# A minibinder on the sheet edge of 1-deoxy-D-xylulose-5-phosphate synthase

The binder covered the edge of a β-sheet and a neighbouring helix on 1-deoxy-D-xylulose-5-phosphate synthase from Campylobacterales. The starting design, a 69-residue minibinder, paired its fourth strand with that edge and laid its second helix against the target's helix. Nothing here was measured: every structure and outcome is a computed prediction.

Target sequence: MHDVGIMSLPVKFAIDRAGIVGEDGETHQGLLDIAYLRPIPHMVLLAPRDNATLKQAIYFANQYNQGPCAFRYPRGAFLLPDGVFGAKPYTLGKCEWLQEGGKILLVGYGNGVGRAYATLKLLEAEGLKVGLLDLCFLKPLDSALKEILPRYSKIYVFSDSYLMGGVGSALLEFLGGGVCLKSFEVGDLYVLHGNTTLVERSLKIDPQSLAQEILKDNP

Starting binder: MSEFIRRLRENPVFRDFMEYLREESEKNPDLRIEIEFDGNSIRVIFGDIVLYVFEDGDSFILVWYRRRR

A model of the two together, with the target as the first chain:
Amino acid sequence: MHDVGIMSLPVKFAIDRAGIVGEDGETHQGLLDIAYLRPIPHMVLLAPRDNATLKQAIYFANQYNQGPCAFRYPRGAFLLPDGVFGAKPYTLGKCEWLQEGGKILLVGYGNGVGRAYATLKLLEAEGLKVGLLDLCFLKPLDSALKEILPRYSKIYVFSDSYLMGGVGSALLEFLGGGVCLKSFEVGDLYVLHGNTTLVERSLKIDPQSLAQEILKDNP
Amino acid sequence: MSEFIRRLRENPVFRDFMEYLREESEKNPDLRIEIEFDGNSIRVIFGDIVLYVFEDGDSFILVWYRRRR
Repeated sequence: MHDVGIMSLPVKFAIDRAGIVGEDGETHQGLLDIAYLRPIPHMVLLAPRDNATLKQAIYFANQYNQGPCAFRYPRGAFLLPDGVFGAKPYTLGKCEWLQEGGKILLVGYGNGVGRAYATLKLLEAEGLKVGLLDLCFLKPLDSALKEILPRYSKIYVFSDSYLMGGVGSALLEFLGGGVCLKSFEVGDLYVLHGNTTLVERSLKIDPQSLAQEILKDNP
Repeated sequence: MSEFIRRLRENPVFRDFMEYLREESEKNPDLRIEIEFDGNSIRVIFGDIVLYVFEDGDSFILVWYRRRR
């Protein structure tokens, strides 16, 4: 992380991620981690969900000249397959509603959208209809969320990062309480070489485990 | 070709950024994409755009800005 003098320029940062599940705090807790970027005054934080929105993030960052802007992306493939949702240009501080649903909302950012979508399909197969929201921006959060999110009976946040006090906590602070929110965050993890999927299941980040937890919460 | 350059060529943001610059260069034939390599870092210049790429741990960090307003 550079000092405040660099942040006075509309500097752009794109930082890859060493996979969705990592065991090495040095790799995931570098100076330019999202947790360290969010407190920076005037920082705009994007979280693209797939390859098409990754291109839109680059276009947004190249055109945005009112301050610094950053986003992270997976080193490997995004979890959300190409073409599931259309890509729109980003509008500063605006989220995107990907699917309407009943009284339960899945909220994702980055690869969390792909995990939420996979979970959503499992829930629908069990007869539970849920909505899906892409936050798009981690900072600033969409102000419309203050009016819309309290209307839901339960909100489930699908994290992209392993950060303690992630976006779920930021949403709760932003909303001032008054919502029922559970965050599926990936914390510090031990990654077994050659078997990332196994680690995800052990820590309840695989879509099957997450769907089971949501079904248990909403019989 | 260095390991840094080999891995950077596979980075999706670097590829998309360079594709963006190639498209812009077709619109602005008087501008050239200039690339300077310094072992484990790279600087790309196109008009007022300056892009730096380097590593922090296992992560590629792409940092860019425009030199004037």

Mutations always refer to the binder, and each trial was built on the current lead, the best design up to that point.

## 1. S59A and V63P

Binder S59 hydrogen-bonded to the backbone of target D16, and V63 lay against target F13. Versus the starting design, the double mutant was predicted to bind far worse and could not be placed reliably on the target. Proline lacks an amide hydrogen and may have distorted the pairing strand, although S59A could have contributed.

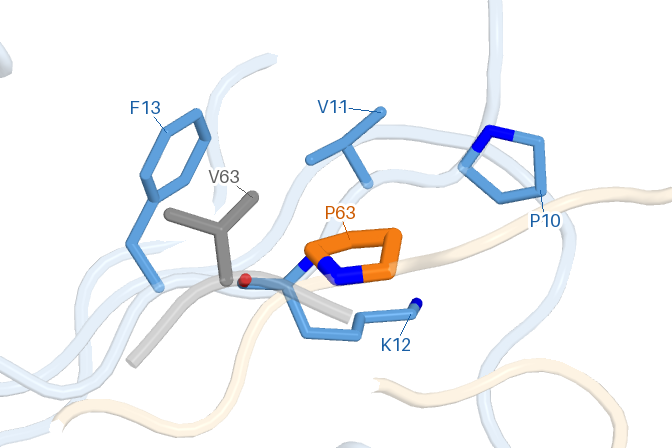
V63P superimposed on the starting pose near target P10, V11, K12 and F13, with the old side chain gray, the new one orange and target residues blue. Throughout, dashed lines are the polar contacts of just the one model drawn; some don't hold up in repeat predictions, and the text doesn't count them.

## 2. L62F

Binder L62 paired with target A14 through the backbone alone. The prediction classed L62F as affinity-enhancing, and it became the current lead. Phenylalanine kept the pairing and also packed against A14, whose small side chain probably left room for a ring. That apparently outweighed lost packing on target Y73 and I15 and a lost backbone bond to target D16.

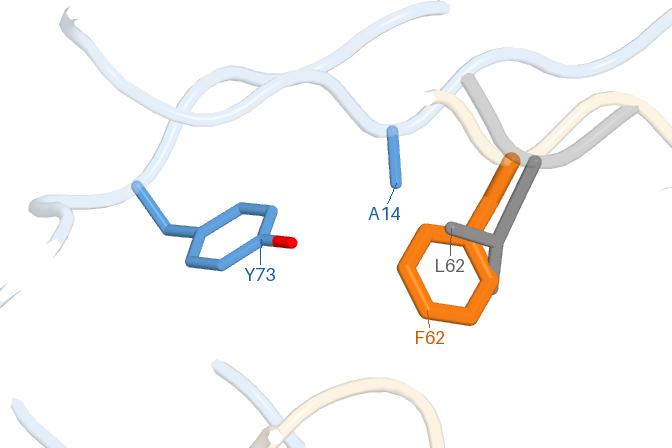
L62F beside target A14 and Y73.

## 3. F60K

Binder F60 hydrogen-bonded to target D16 through its backbone. With F60K, predicted binding was far poorer, and no trustworthy pose emerged. A backbone contact does not explain this; perhaps the charge disrupted nonpolar packing that held the strand in place.

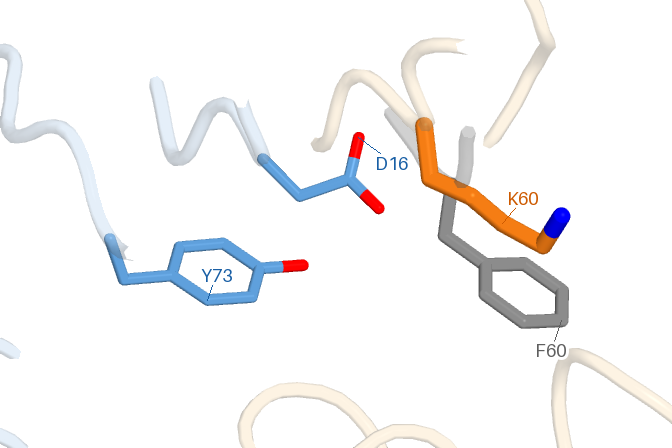
F60K beside target D16 and Y73.

## 4. D56I and R66K

Binder D56 only grazed target Q29, while R66 hydrogen-bonded to the backbone of target N62. Following both mutations, the binder was predicted to bind about as strongly as before, so neither was kept. Isoleucine stayed peripheral, and lysine, another long hydrogen-bond donor, preserved the bond.

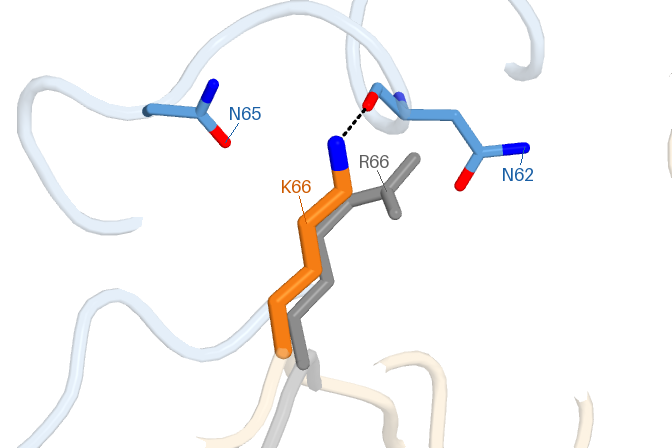
R66K beside target N62 and N65.

## 5. F17T and Y65F

Binder F17 brushed target I58 and N62, and Y65 rested on target L9. With these two mutations adopted, the model held the target far more weakly. F65 reached both L9 and V11, T17 only skimmed I58, and binder W64 lost its packing on target F13. A short, β-branched threonine may have unsettled the binder's helix, but its effect was not isolated.

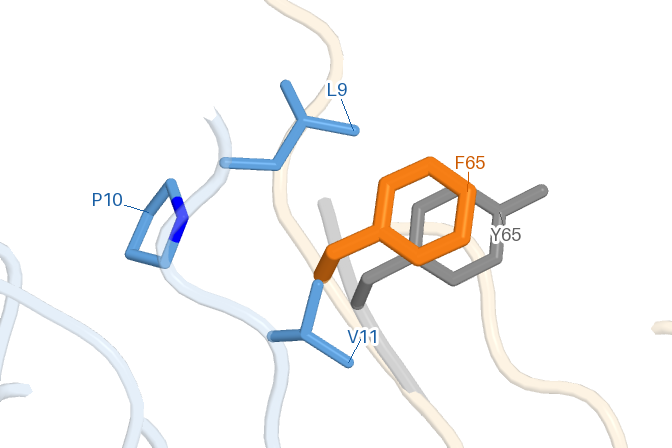
Y65F beside target L9, P10 and V11.

## 6. D16P and F60M

Binder D16 lay against target K55 and I58, and F60 made its backbone bond to target D16. Versus the current lead, the pair was predicted to bind about equally well and was set aside. Proline touched only I58, and methionine kept the backbone bond. Unlike lysine, a flexible nonpolar chain seemed acceptable at position 60.

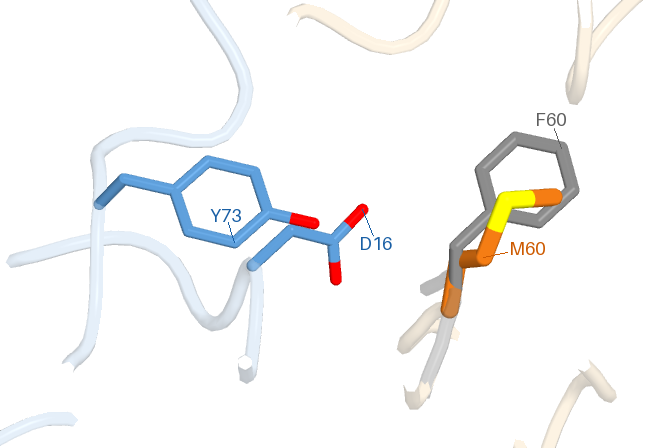
F60M beside target D16 and Y73.

## 7. F60L and F62E

Binder F60 bonded to target D16, while F62 paired with and covered target A14. This mutant was classed as affinity-reducing in the prediction. Yet L60 regained backbone pairing with D16, and E62 kept the A14 contacts and added a hydrogen bond to target Y73. Partly burying a carboxylate may have cost more than those bonds returned, though the two mutations were not separated.

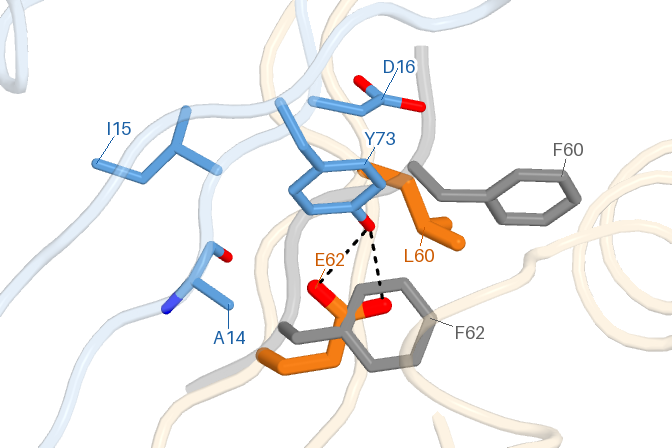
F62E and F60L beside target A14, I15, D16 and Y73.

## 8. V13L

Binder V13 nestled against target A14, L54 and Y73. With V13L, binding was expected to be poorer. Leucine reached target L54, I58, F71 and Y73 but left A14, and binder P12 came off L54. The larger side chain probably shifted the helix in a site that valine already filled.

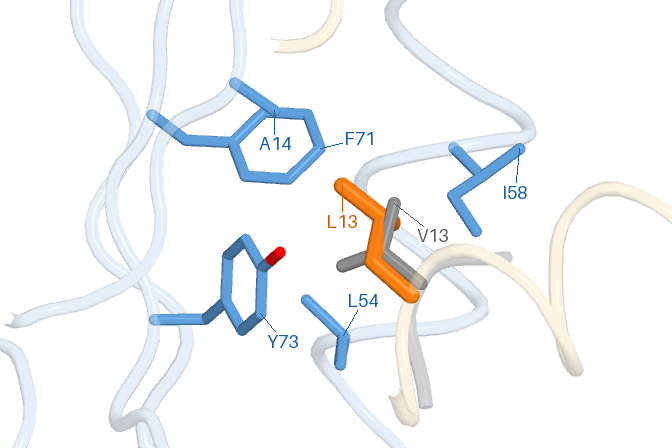
V13L among target A14, L54, I58, F71 and Y73.

## 9. D16H and F60L

Binder D16 sat against target K55 and I58, and F60 bonded through its backbone to target D16. Following these mutations, predicted binding was stronger, and this design became the current lead. Histidine hydrogen-bonded to target N51 and packed on L54, K55 and I58. L60 restored backbone pairing with target D16, which also gained a salt bridge from binder R7.

Histidine's polar ring plausibly suited this partly nonpolar patch, but the credit belonged to the pair. The result also made F62E the likelier culprit in trial 7.

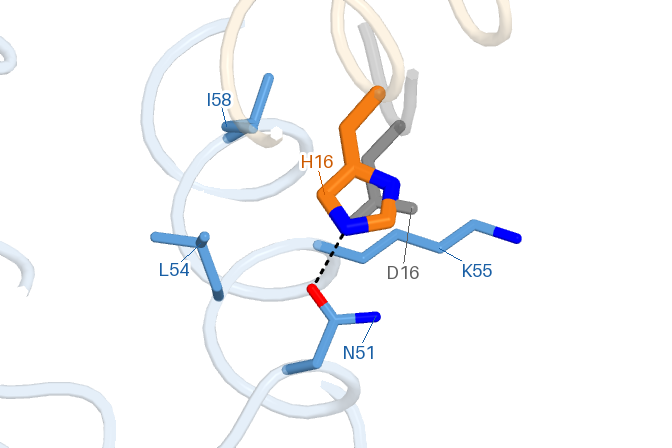
D16H beside target N51, L54, K55 and I58.

## 10. Y20L

Binder Y20 packed against target Y59 and N62 and hydrogen-bonded to Q63. With Y20L in place, the target was expected to be held about equally tightly, and the lead stood. Leucine kept the packing without the hydrogen bond, suggesting that the hydroxyl contributed little.

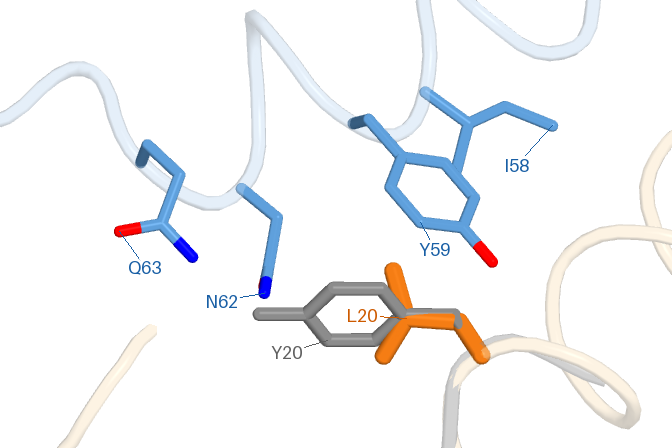
Y20L beside target I58, Y59, N62 and Q63.

## 11. F17R and F54H

In this lead, binder F17 packed on target I58 and N62, while F54 had no persistent target contact. Versus the current lead, the pair was predicted to bind far worse. Arginine traded the packing for a hydrogen bond to N62, and binder H16 lost its contacts with target N51 and L54. Losing nonpolar cover over I58 was a plausible cause, although H54, still off the interface, could have disturbed the fold.

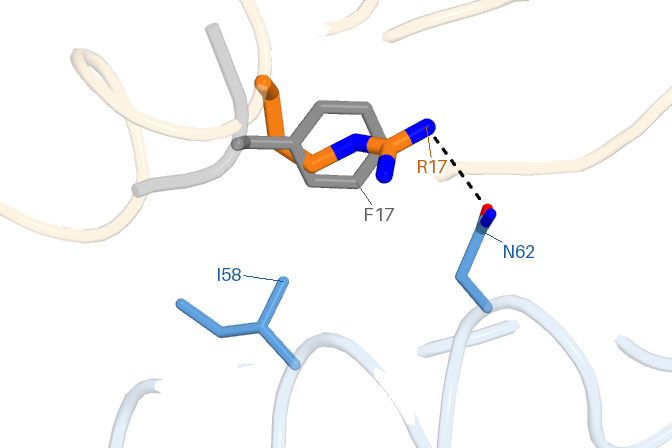
F17R beside target I58 and N62.

## 12. Y20L and S41R

Binder Y20 touched target Y59, N62 and Q63, whereas S41 made no lasting contact. The computed classification was affinity-neutral, and neither mutation was kept. L20 now packed only on Y59, and R41 stayed clear of the target. Position 20 again looked forgiving.

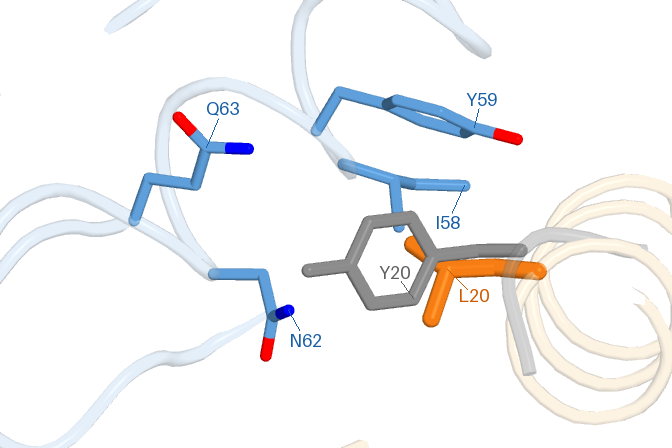
Y20L near target I58, Y59, N62 and Q63.

## 13. F17M and Y65F

Binder F17 covered target I58 and N62, and Y65 lay on target L9 and V11. With both mutations made, predicted binding was comparable, leaving the lead unchanged. Methionine preserved the packing, while F65 retained only V11. Since Y65F was tolerated here, threonine became the stronger suspect in trial 5, and position 17 appeared to need nonpolar bulk.

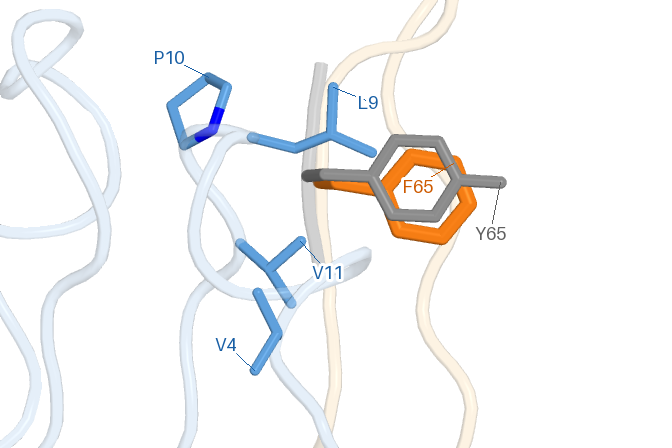
Y65F near target V4, L9, P10 and V11.

## 14. I45V

Binder I45, in the second strand, had no stable contact with the target. Following I45V, modelled binding was about as strong as before, and isoleucine stayed. Valine was also off the interface, and the fold presumably absorbed the loss of a methyl group.

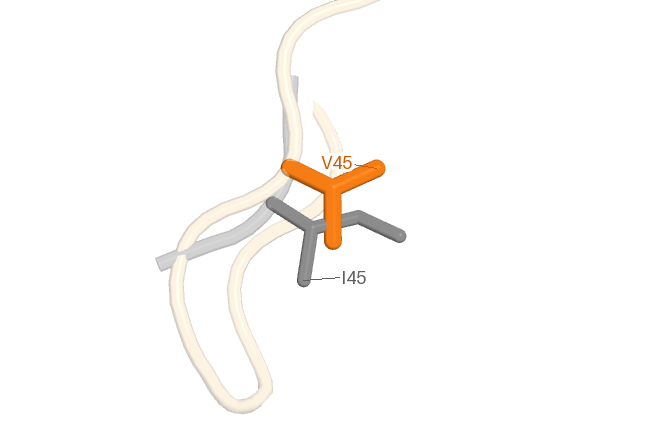
I45V, with no target residue near enough to draw.

## 15. P12Q and D58G

Binder P12 packed on target L54 and Y73, and the backbone of D58 bonded to target R75. The mutant was predicted to hold the target about equally tightly and was not adopted. Glutamine left Y73 but kept L54 and hydrogen-bonded to the backbones of target P74 and G76, possibly an even exchange. Glycine retained the R75 bond, which needed no side chain.

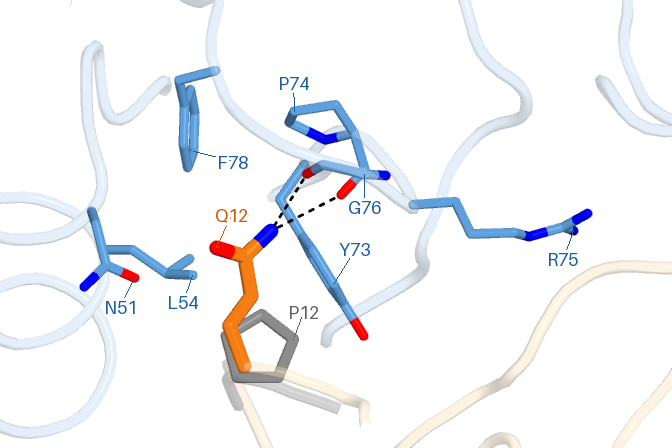
P12Q near target N51, L54, Y73, P74, R75 and G76.

## 16. F54Y

Binder F54, in the third strand, made no sustained target contact. Versus the current lead, F54Y was predicted to bind about equally well and was not kept. Tyrosine gained no contact and probably served the fold much as phenylalanine had.

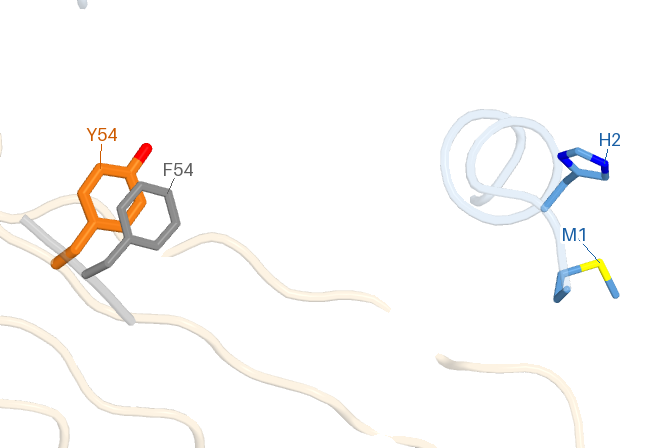
F54Y with target M1 and H2.

## 17. D58F and V63G

Binder D58 made its backbone bond to target R75, and V63 packed against target F13. The prediction classed this pair as affinity-reducing. F58 kept the bond, but G63 barely reached target K12 and F13. Glycine, which removed the packing and is a poor strand former, was the likelier cause, though it was not tested alone.

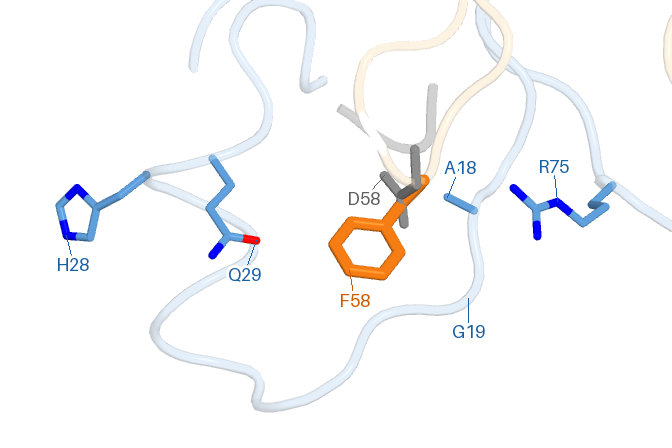
D58F near target A18, G19, H28, Q29 and R75.

## 18. D58I

Binder D58, in a loop, engaged target R75 through its backbone. With D58I, binding was expected to be comparable, so aspartate remained. Isoleucine kept the bond and added packing on target D24, apparently to little effect.

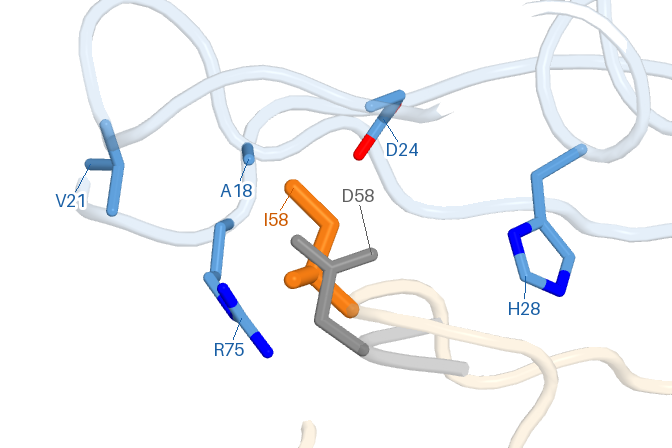
D58I near target A18, V21, D24, H28 and R75.

## The final design

The best design overall came from trial 9 and carried D16H, F60L and L62F. It was predicted to bind far better than the starting design, with a confidently modelled interface.

Final binder: MSEFIRRLRENPVFRHFMEYLREESEKNPDLRIEIEFDGNSIRVIFGDIVLYVFEDGDSLIFVWYRRRR

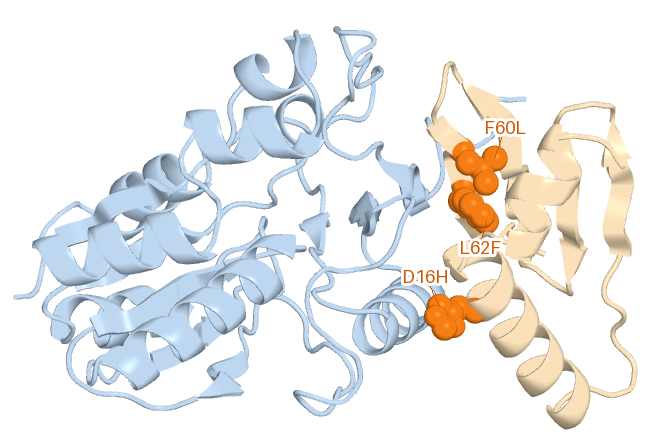
The final complex, with the target pale blue, the binder pale orange and the side chains that differ from the start as orange spheres.

## What this target wants

The predictions favored an intact strand, with binder positions 60, 62 and 64 pairing with target D16, A14 and K12. They favored a nonpolar residue at 60, phenylalanine at 62 to cover A14, and valine at 63 against target F13. Binder W64, never mutated, packed broadly between the target's sheet and helix. Lysine at 60 was strongly disfavored, and designs with glutamate at 62 or with proline or glycine at 63 also fell back.

On the binder's helix, the predictions favored valine over leucine at 13, histidine at 16 (alongside L60) to reach target N51 and L54, and phenylalanine or methionine at 17 over target I58. Designs with threonine or arginine at 17 fared far worse, though each carried a second mutation. Binder positions 12, 20, 58, 65 and 66 tolerated substitution. Overall, well-fitted nonpolar packing around the paired strand appeared to matter more than extra side-chain hydrogen bonds.